Antibody Fv design against a retroviral-like aspartic protease

Target, retroviral-like aspartic protease: MARILRDIVINGRKVKALFDTGSARSYVLEELVKDAPRIGVKPYVVGLGGRMITVTEECILRGEIEGLEFTVKAIPVDRLGRIDGHEVGIIIGATAMEEWEIRIDMAKAEIDLTGLKRREFIEF

Starting Fv, numbered sequentially along each chain: VH: QVQLVQSGAEVKKPGASVKVSCKAFGYTFIVYRMHWVRQAPGQGLEWVGWIVPLKGYTRYAQKFQGRVTMTRDTSISTAYMELSRLRSDDTAVYYCARDMRPTSTNRLAYWGQGTMVTVSS VL: DIQMTQSPSSVSASVGDRVTIACQASQSIDIYLNWYQQRPGKAPQLLIYKSSRLHSGVPSRFSGSGSGTDFTLTINSLQPEDFATYYCQQDDGDTATFGGGTKLEIK

Backbone model:
């Protein structure tokens, strides 16, 4: 399992994103997405950071990392915590990373965007 | 409007159990935590715990672990708190309170009217 | 468990006064602290959440501040309806702990 913290853009705002292969789902601070379209879902419970969260809606977000765009389905939540003194604005989970070929190089503590860049040209 | 209506006052002897109910109106009952908070006469607020009605998951303050059981009946939008092996110092007003949001907050935005439980010999 | 210490335990003040109430957590709770007002014989009411955010319908004479372990509630220009007991409460998203309360009495 691998985790890396990076700046990205969500809804025109710079946020700290935690890319986390240990999380299947993605999560976003609700205050960052109050204007984002929502889909109501049949309610379910997830664990996040040792807390139980009842999920009633999900949203779809456009993200941008180093000028490269992607989309993510995320669960709006009240808090995501801090890492290295920075408030986490969004967790990007394994499902989103797999779809957009965003990878973590654990040995170098780097994010590999080669697949994301290649995808831009293919989807043209 | 959100409204929480609690069961009536109870008088119990030491060693007995009490079960307080809290009927919810005006919102989707199953998705918000329901908290229980007590207040002994002339004293401060004491958090007892919460229940997530959707699945019945609970969290109790350490002081009450082993004596409190929180349940719900989703068909009638009602939460319950049962406290066993009552002592005189369990004499208090017991409140139910709904969480402000479904997503892991403990912000007690809506409160019931309270239920007085008196424990005396 | 996180412990919450409130001070003072009581304060006397007059209508029009400014009052400050303090709350201290035993460990950092970031900004996740709530304030409640309880008038005699009534259920508590949420005033402030996330240290400084006013709950809907709360007058602007109430304000909150602080982060980490030290928090304050300030009431500017006290009104007759403000004579009540005030509680802070830590909100770690899993459990909750109230402070001991501060009783605000009319002088």
């Amino acid at each position: 399992m691998a985790r890396i913290l990076r700046d990205i853009v969500i809804n025109g705002r710079k946020v700290k994103a935690l890319f986390d292969t240990g999380s299947a789902r993605s999560y976003v601070l609700e205050e960052l997405v109050k204007d984002a379209p929502r889909i109501g879902v049949k309610p379910y419970v997830v664990g996040l950071g040792g807390r139980m969260i009842t999920v009633t809606e999900e949203c779809i977000l456009r993200g941008e990392i180093e000028g490269l765009e992607f989309t993510v389905k995320a669960i709006p939540v009240d808090r995501l915590g801090r890492i290295d003194g920075h408030e986490v604005g969004i967790i990007i989970g394994a499902t989103a990373m797999e779809e957009w070929e965003i990878r973590i190089d654990m040995a170098k503590a780097e994010i590999d965007l080669t697949g994301l860049k290649r995808r831009e040209f293919i989807e043209f | 409007q959100v409204q929480l209506v609690q069961s009536g006052a109870e008088v119990k002897k030491p060693g007995a159990s009490v079960k307080v109910s809290c009927k919810a109106f005006g919102y989707t009952f199953i998705v918000y935590r329901m908290h229980w908070v007590r207040q002994a006469p002339g004293q401060g607020l004491e958090w007892v715990g919460w229940i997530v009605p959707l699945k019945g998951y609970t969290r109790y303050a350490q002081k009450f672990q082993g004596r409190v059981t929180m349940t719900r009946d989703t068909s009638i939008s009602t939460a319950y708190m049962e406290l066993s092996r009552l002592r005189s110092d369990d004499t208090a007003v017991y409140y139910c309170a709904r969480d402000m949001r479904p997503t892991s907050t403990n912000r007690l935005a809506y409160w019931g009217q309270g239920t007085m439980v008196t424990v005396s010999s | 468990d996180i412990q919450m210490t409130q001070s003072p335990s009581s304060v006397s003040a007059s209508v029009g006064d400014r009052v400050t109430i303090a709350c201290q957590a035993s460990q950092s709770i970031d900004i996740y602290l709530n304030w409640y007002q309880q008038r005699p014989g009534k259920a508590p009411q949420l005033l402030i959440y996330k240290s400084s955010r006013l709950h809907s319908g709360v007058p602007s004479r109430f304000s909150g501040s602080g982060s980490g372990t030290d928090f304050t509630l300030t009431i500017n220009s006290l009104q007759p309806e403000d004579f009540a007991t005030y509680y802070c409460q830590q909100d770690d998203g899993d459990t909750a702990t109230f402070g001991g309360g501060t009783k605000l009495e009319i002088k």

All structures and changes in binding are computed predictions, and none is confirmed by measurement.

Trial 1. Light Y32E is made on the starting design, the first template. Light Tyr32, in CDR-L1, rests against target Arg79. With Y32E, the binder likely ranks below the template. The glutamate forms a salt bridge with Arg79 but lies near target Asp78, where repulsion may offset the new attraction. The tyrosine stays.

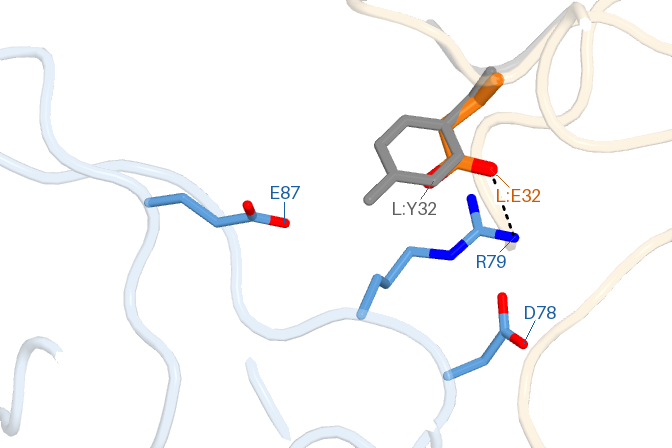
Light Y32E, with the old side chain in gray, the new one in orange, and target Asp78, Arg79 and Glu87 in blue. Throughout, dashed lines are the polar contacts of just the one model drawn; the text counts only contacts that most of the models share.

Trial 2. Light K50S replaces a CDR-L2 lysine that forms a salt bridge with target Asp78. Set against the template, the variant's predicted binding is indistinguishable. Serine makes no lasting contact, while heavy Arg107 settles against Asp78 and may cover for the lysine. The template is unchanged.

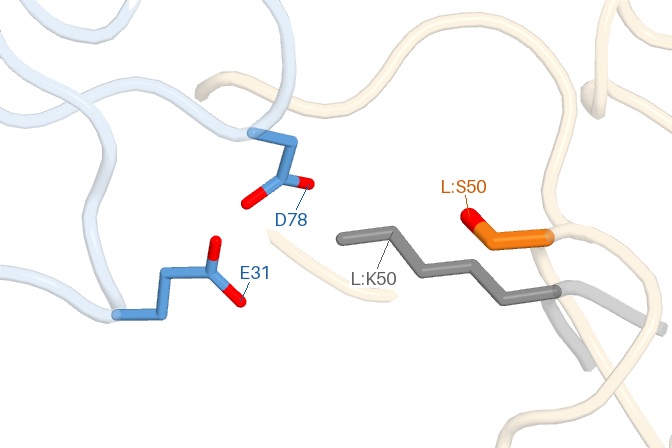
Light K50S with target Glu31 and Asp78.

Trial 3. Light K50R puts a longer basic side chain in place of the same lysine, the partner of target Asp78. Compared with the template, the binder shows no change in predicted affinity. Arginine pairs with target Glu31 instead, apparently an even trade of one acidic partner for another, and is not carried forward.

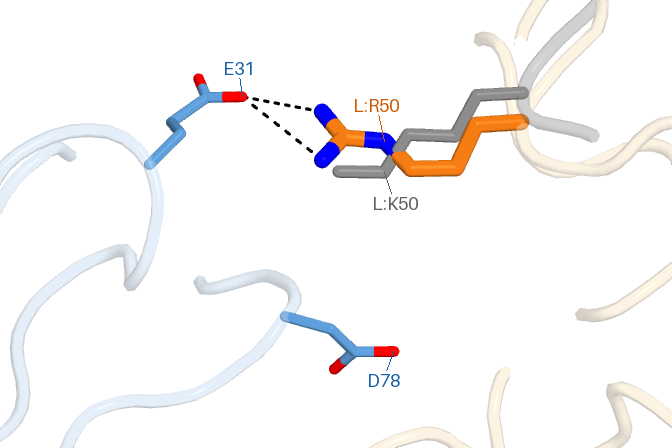
Light K50R with target Glu31 and Asp78.

Trial 4. Light K50G removes the side chain that pairs with target Asp78 altogether. With K50G, the binder likely ranks alongside the template. Glycine has no stable hold on the target, though light Tyr32 gains a hydrogen bond to the backbone of target Gly81. The replacements at this position together suggest that its salt bridge is dispensable. Light Lys50 remains.

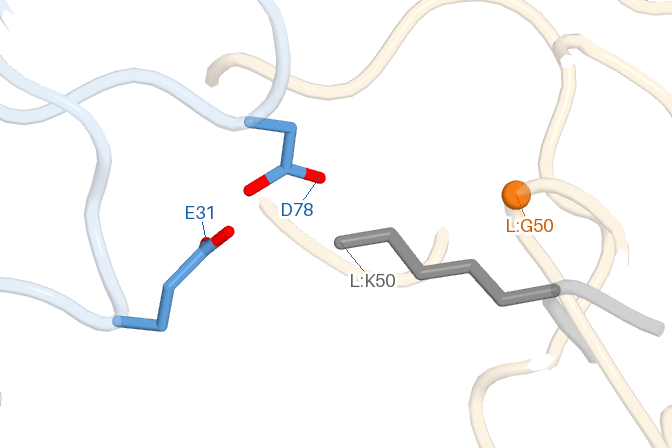
Light K50G with target Glu31 and Asp78.

Trial 5. Light D92E lengthens a CDR-L3 aspartate that only grazes target Arg51 and Arg79. Set against the template, the variant's predicted binding is superior. Light Glu92 and Asp91 now hydrogen bond to Arg51 through their backbones. Heavy Thr105 leaves target Asp78 to lie against Arg51 and hydrogen bond with it, while heavy Tyr57 loses target Val45. Since the charge is unchanged, the gain plausibly comes from a better arrangement of the loops around Arg51. This variant becomes the template.

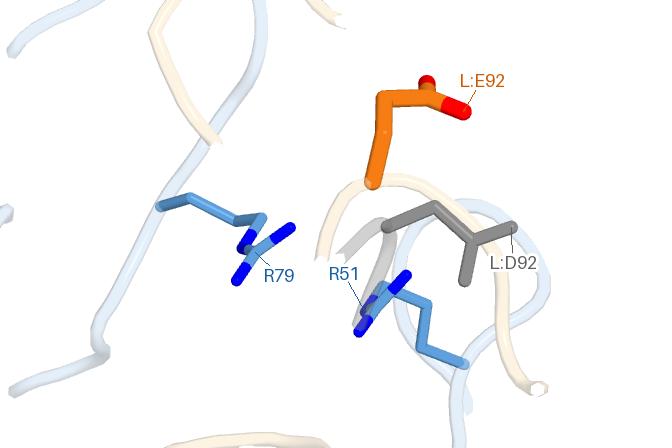
Light D92E with target Arg51 and Arg79.

Trial 6. Heavy P102L replaces a CDR-H3 proline that sits against target Thr54 and Thr56 and shares a backbone-to-backbone hydrogen bond with Thr54. Compared with the template, the binder shows a predicted loss of affinity. Leucine gives up those contacts for target Val77, and heavy Thr105 and light Asp91 release target Arg51. The rigid proline probably holds the loop in a shape that fits the target strand. It stays.

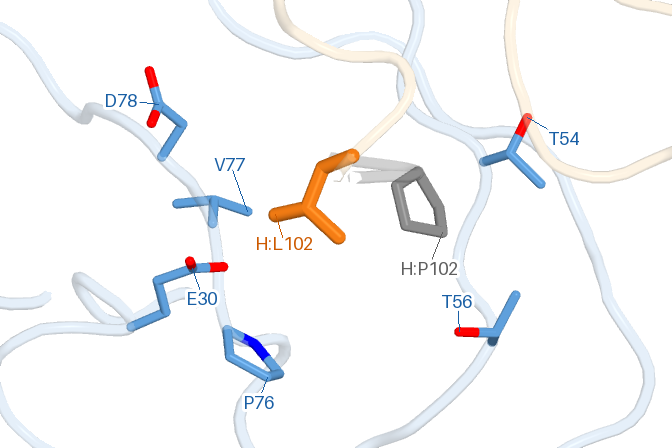
Heavy P102L with target residues including Thr54, Thr56 and Val77.

Trial 7. Light Y32W enlarges the aromatic side chain lying against target Arg79. With Y32W, the binder likely ranks level with the template. Tryptophan keeps that contact, although light Asp30 no longer packs against target Arg82. Either ring seems to give Arg79 an adequate flat surface, and the tyrosine is kept.

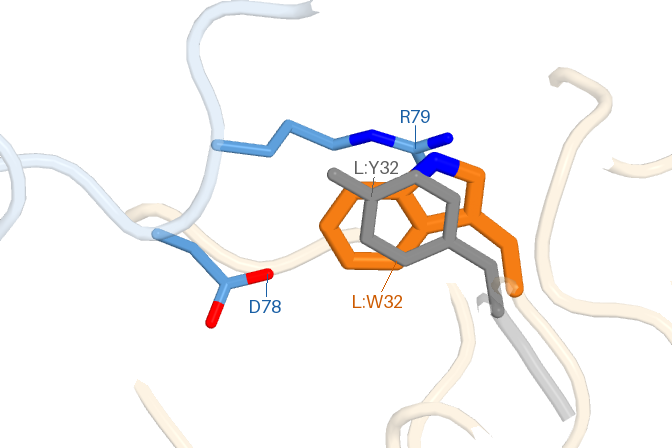
Light Y32W with target Asp78 and Arg79.

Trial 8. Heavy R33G removes a CDR-H1 side chain that hydrogen bonds to the backbone of target Met52. The variant's computed binding cannot be told from the template's. Glycine makes no persistent contact and some contacts with target Arg51 lapse, but light Glu92 gains a salt bridge with target Arg79, which may compensate. The template stands.

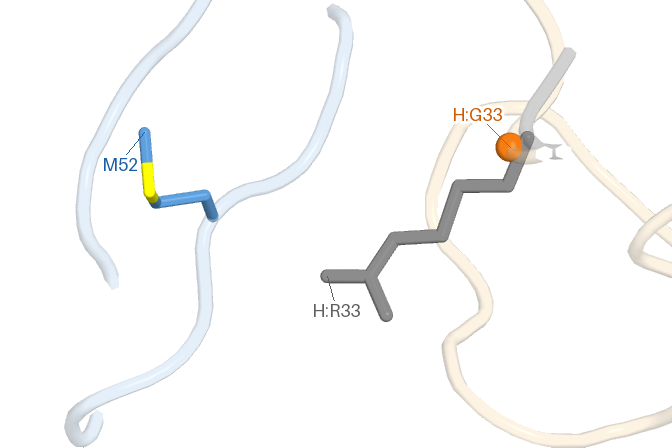
Heavy R33G with target Met52.

Trial 9. Light E92Q neutralizes the glutamate whose backbone hydrogen bonds to target Arg51. Compared with the template, the binder shows no change in modelled affinity. Glutamine preserves the backbone bond, suggesting that side-chain length or loop shape matters more here than charge. Light Glu92 is retained.

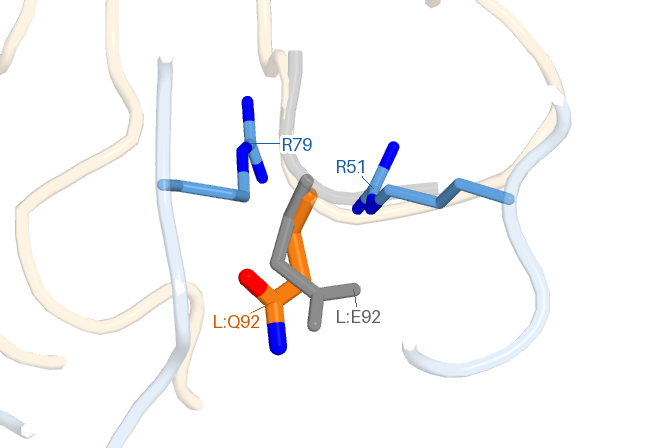
Light E92Q with target Arg51 and Arg79.

Trial 10. Light Y32E again replaces the ring beside target Arg79, now on the template carrying light Glu92. With Y32E, the binder likely ranks alongside the template. The glutamate once more pairs with Arg79 near the like charge of target Asp78, and heavy Thr105 and light Gly93 lose hydrogen bonds to target Arg51. The contacts do not explain why the penalty of trial 1 is absent. The replacement is not adopted.

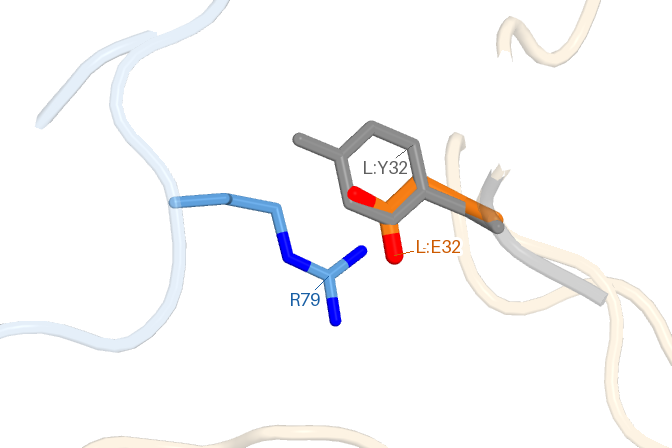
Light Y32E with target Arg79.

Trial 11. Heavy T103A trims a CDR-H3 threonine that leans on target Val77. Set against the template, the variant's predicted binding is inferior. Alanine only brushes target Ile53 and Thr54. Heavy Pro102 loses its packing and backbone bond with Thr54, and heavy Thr105 its hydrogen bond to target Arg51. The branched threonine appears to brace the surrounding loop, and it stays.

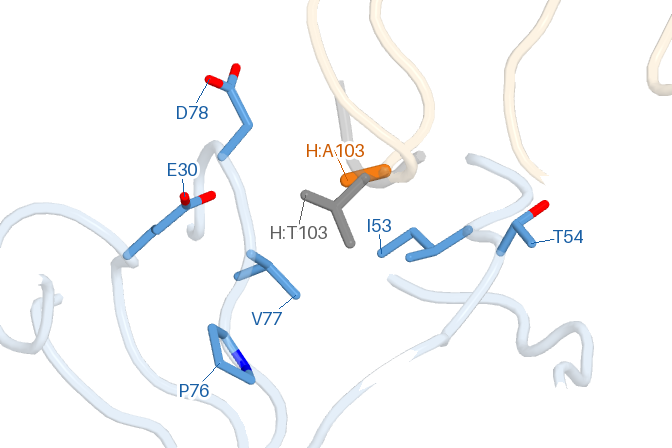
Heavy T103A with target residues including Ile53, Thr54 and Val77.

Trial 12. Heavy R101E reverses the charge of a CDR-H3 arginine that lies against target Glu30 in a salt bridge, close to the like charge of target Arg38. Compared with the template, the binder shows no change in predicted affinity. Glutamate finds no regular partner, so the loss of an attraction and of a repulsion may cancel. The template is unchanged.

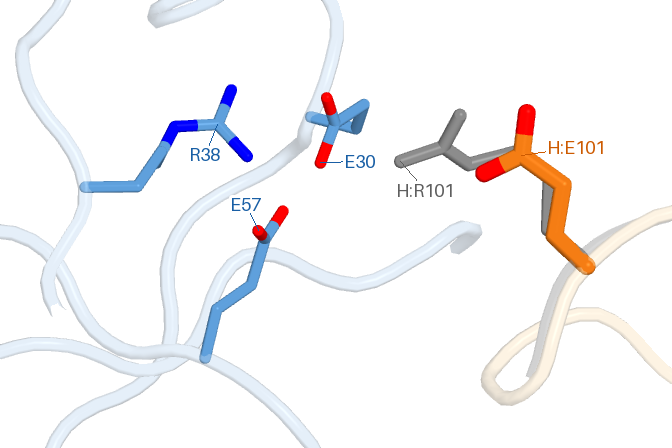
Heavy R101E with target Glu30, Arg38 and Glu57.

Trial 13. Light G93D adds an acidic side chain to a CDR-L3 glycine whose backbone hydrogen bonds to target Arg51. With G93D, the binder likely ranks even with the template. Aspartate does not engage the target, and heavy Thr105 also lets go of Arg51. Heavy Ser104 may make up the difference through new contacts with target Arg51, Met52 and Ile53. The glycine remains.

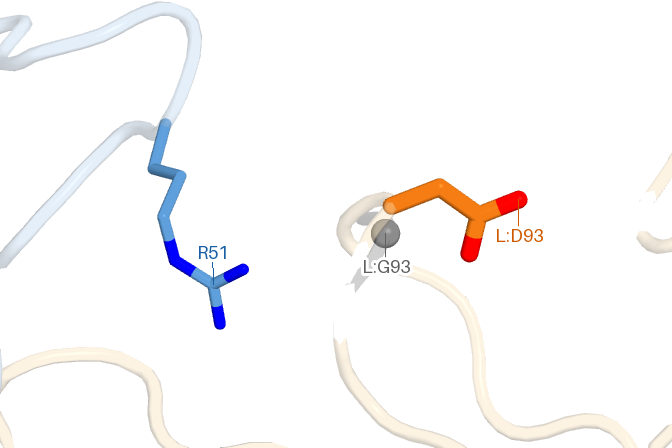
Light G93D with target Arg51.

Trial 14. Heavy R101T puts a small neutral residue in place of the arginine that pairs with target Glu30 near target Arg38. Set against the template, the variant's predicted binding is superior. Threonine scarcely reaches Glu30, and light Asp91 loses its backbone bond to target Arg51, so no new contact explains the gain. Given the glutamate result, one possibility is that this patch of mixed charges suits a neutral side chain better than either charge. The new template carries heavy R101T along with light D92E.

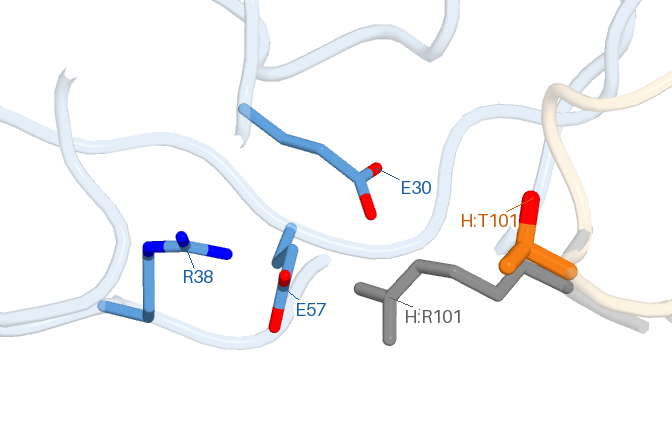
Heavy R101T with target Glu30, Arg38 and Glu57.

Trial 15. Heavy V31N swaps an amide for a CDR-H1 valine nestled against target Pro43, Thr54 and Thr56. Compared with the template, the binder shows no change in expected affinity. Asparagine keeps only the Thr56 contact, which suggests that the other packing adds little. The valine is kept.

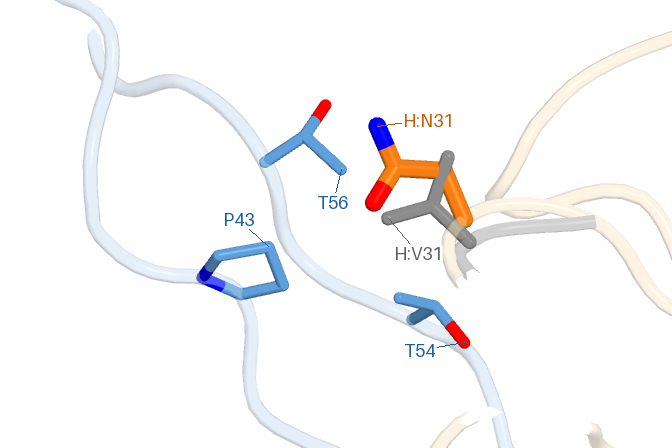
Heavy V31N with target Pro43, Thr54 and Thr56.

Trial 16. Light D94E extends a CDR-L3 aspartate that has no consistent contact with the target. With D94E, the binder likely ranks alongside the template. Glutamate skims target Gly50, Arg51 and Met52, probably too lightly to matter, and is not carried forward.

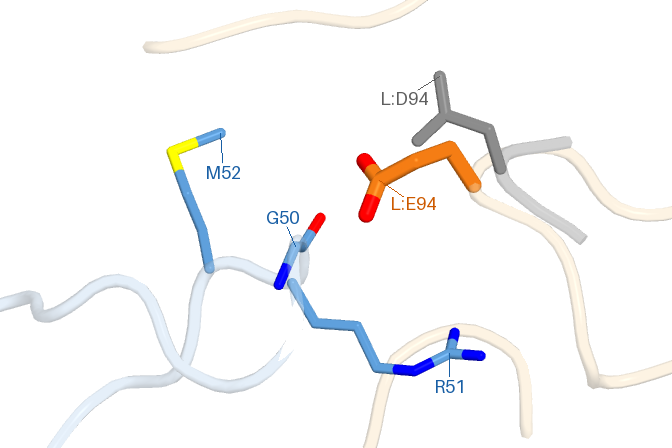
Light D94E with target Gly50, Arg51 and Met52.

Trial 17. Heavy K55N replaces a CDR-H2 lysine in marginal contact with target Val45. Set against the template, the variant's computed binding is indistinguishable. Asparagine grazes Val45 and target Met52. Heavy Leu54 gains packing with Val45 as heavy Trp50 loses it with Met52, seemingly a balanced exchange. The template stands.

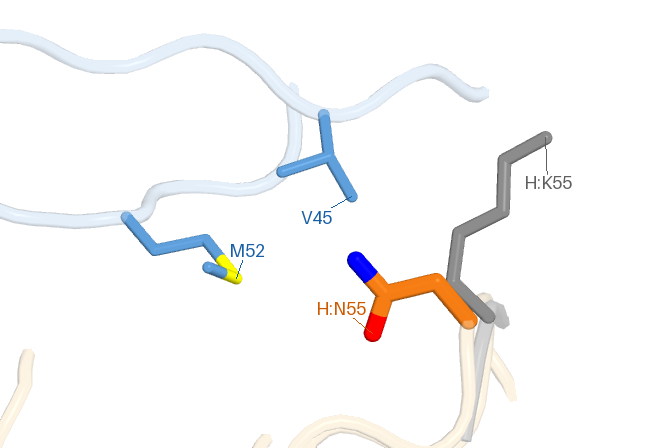
Heavy K55N with target Val45 and Met52.

The best design overall carries heavy R101T/light D92E and is predicted to bind far better than the starting Fv, with a confidently modelled interface.

Final Fv: VH: QVQLVQSGAEVKKPGASVKVSCKAFGYTFIVYRMHWVRQAPGQGLEWVGWIVPLKGYTRYAQKFQGRVTMTRDTSISTAYMELSRLRSDDTAVYYCARDMTPTSTNRLAYWGQGTMVTVSS VL: DIQMTQSPSSVSASVGDRVTIACQASQSIDIYLNWYQQRPGKAPQLLIYKSSRLHSGVPSRFSGSGSGTDFTLTINSLQPEDFATYYCQQDEGDTATFGGGTKLEIK

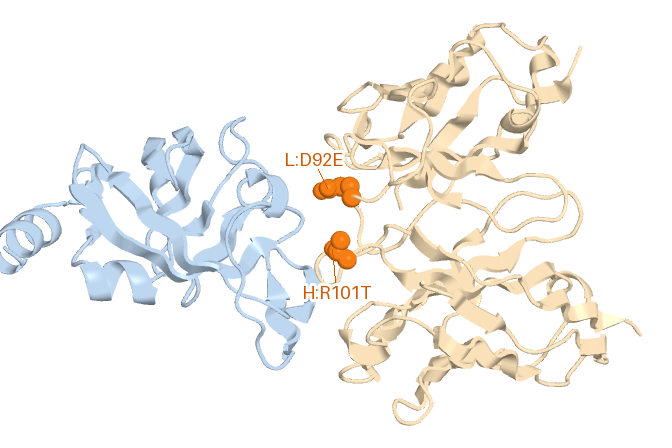
The final complex, with the target in pale blue, the binder in pale orange, and the side chains of heavy R101T/light D92E as orange spheres.

Against this target, the predictions favor a CDR-H3 fitted to the strand from target Arg51 to Thr54 and to nearby target Val77. That means a rigid proline at heavy 102 and a branched threonine at heavy 103, with a small neutral threonine at heavy 101. At light 92 they favor glutamate or glutamine over aspartate, with the backbone bonded to target Arg51. Tyrosine or tryptophan at light 32 suits target Arg79.

Salt bridges join heavy Arg107 to target Asp78, and light Asp30, Arg53 and Asp91 to target Arg82, Glu31 and Arg79 respectively, but no trial tests their worth directly. Light 50, 93 and 94 and heavy 31, 33 and 55 each tolerate the replacements tried. The predictions argue against leucine at heavy 102, alanine at heavy 103, and arginine or glutamate at heavy 101. They also give no support to glutamate at light 32, which at best breaks even despite its new salt bridge.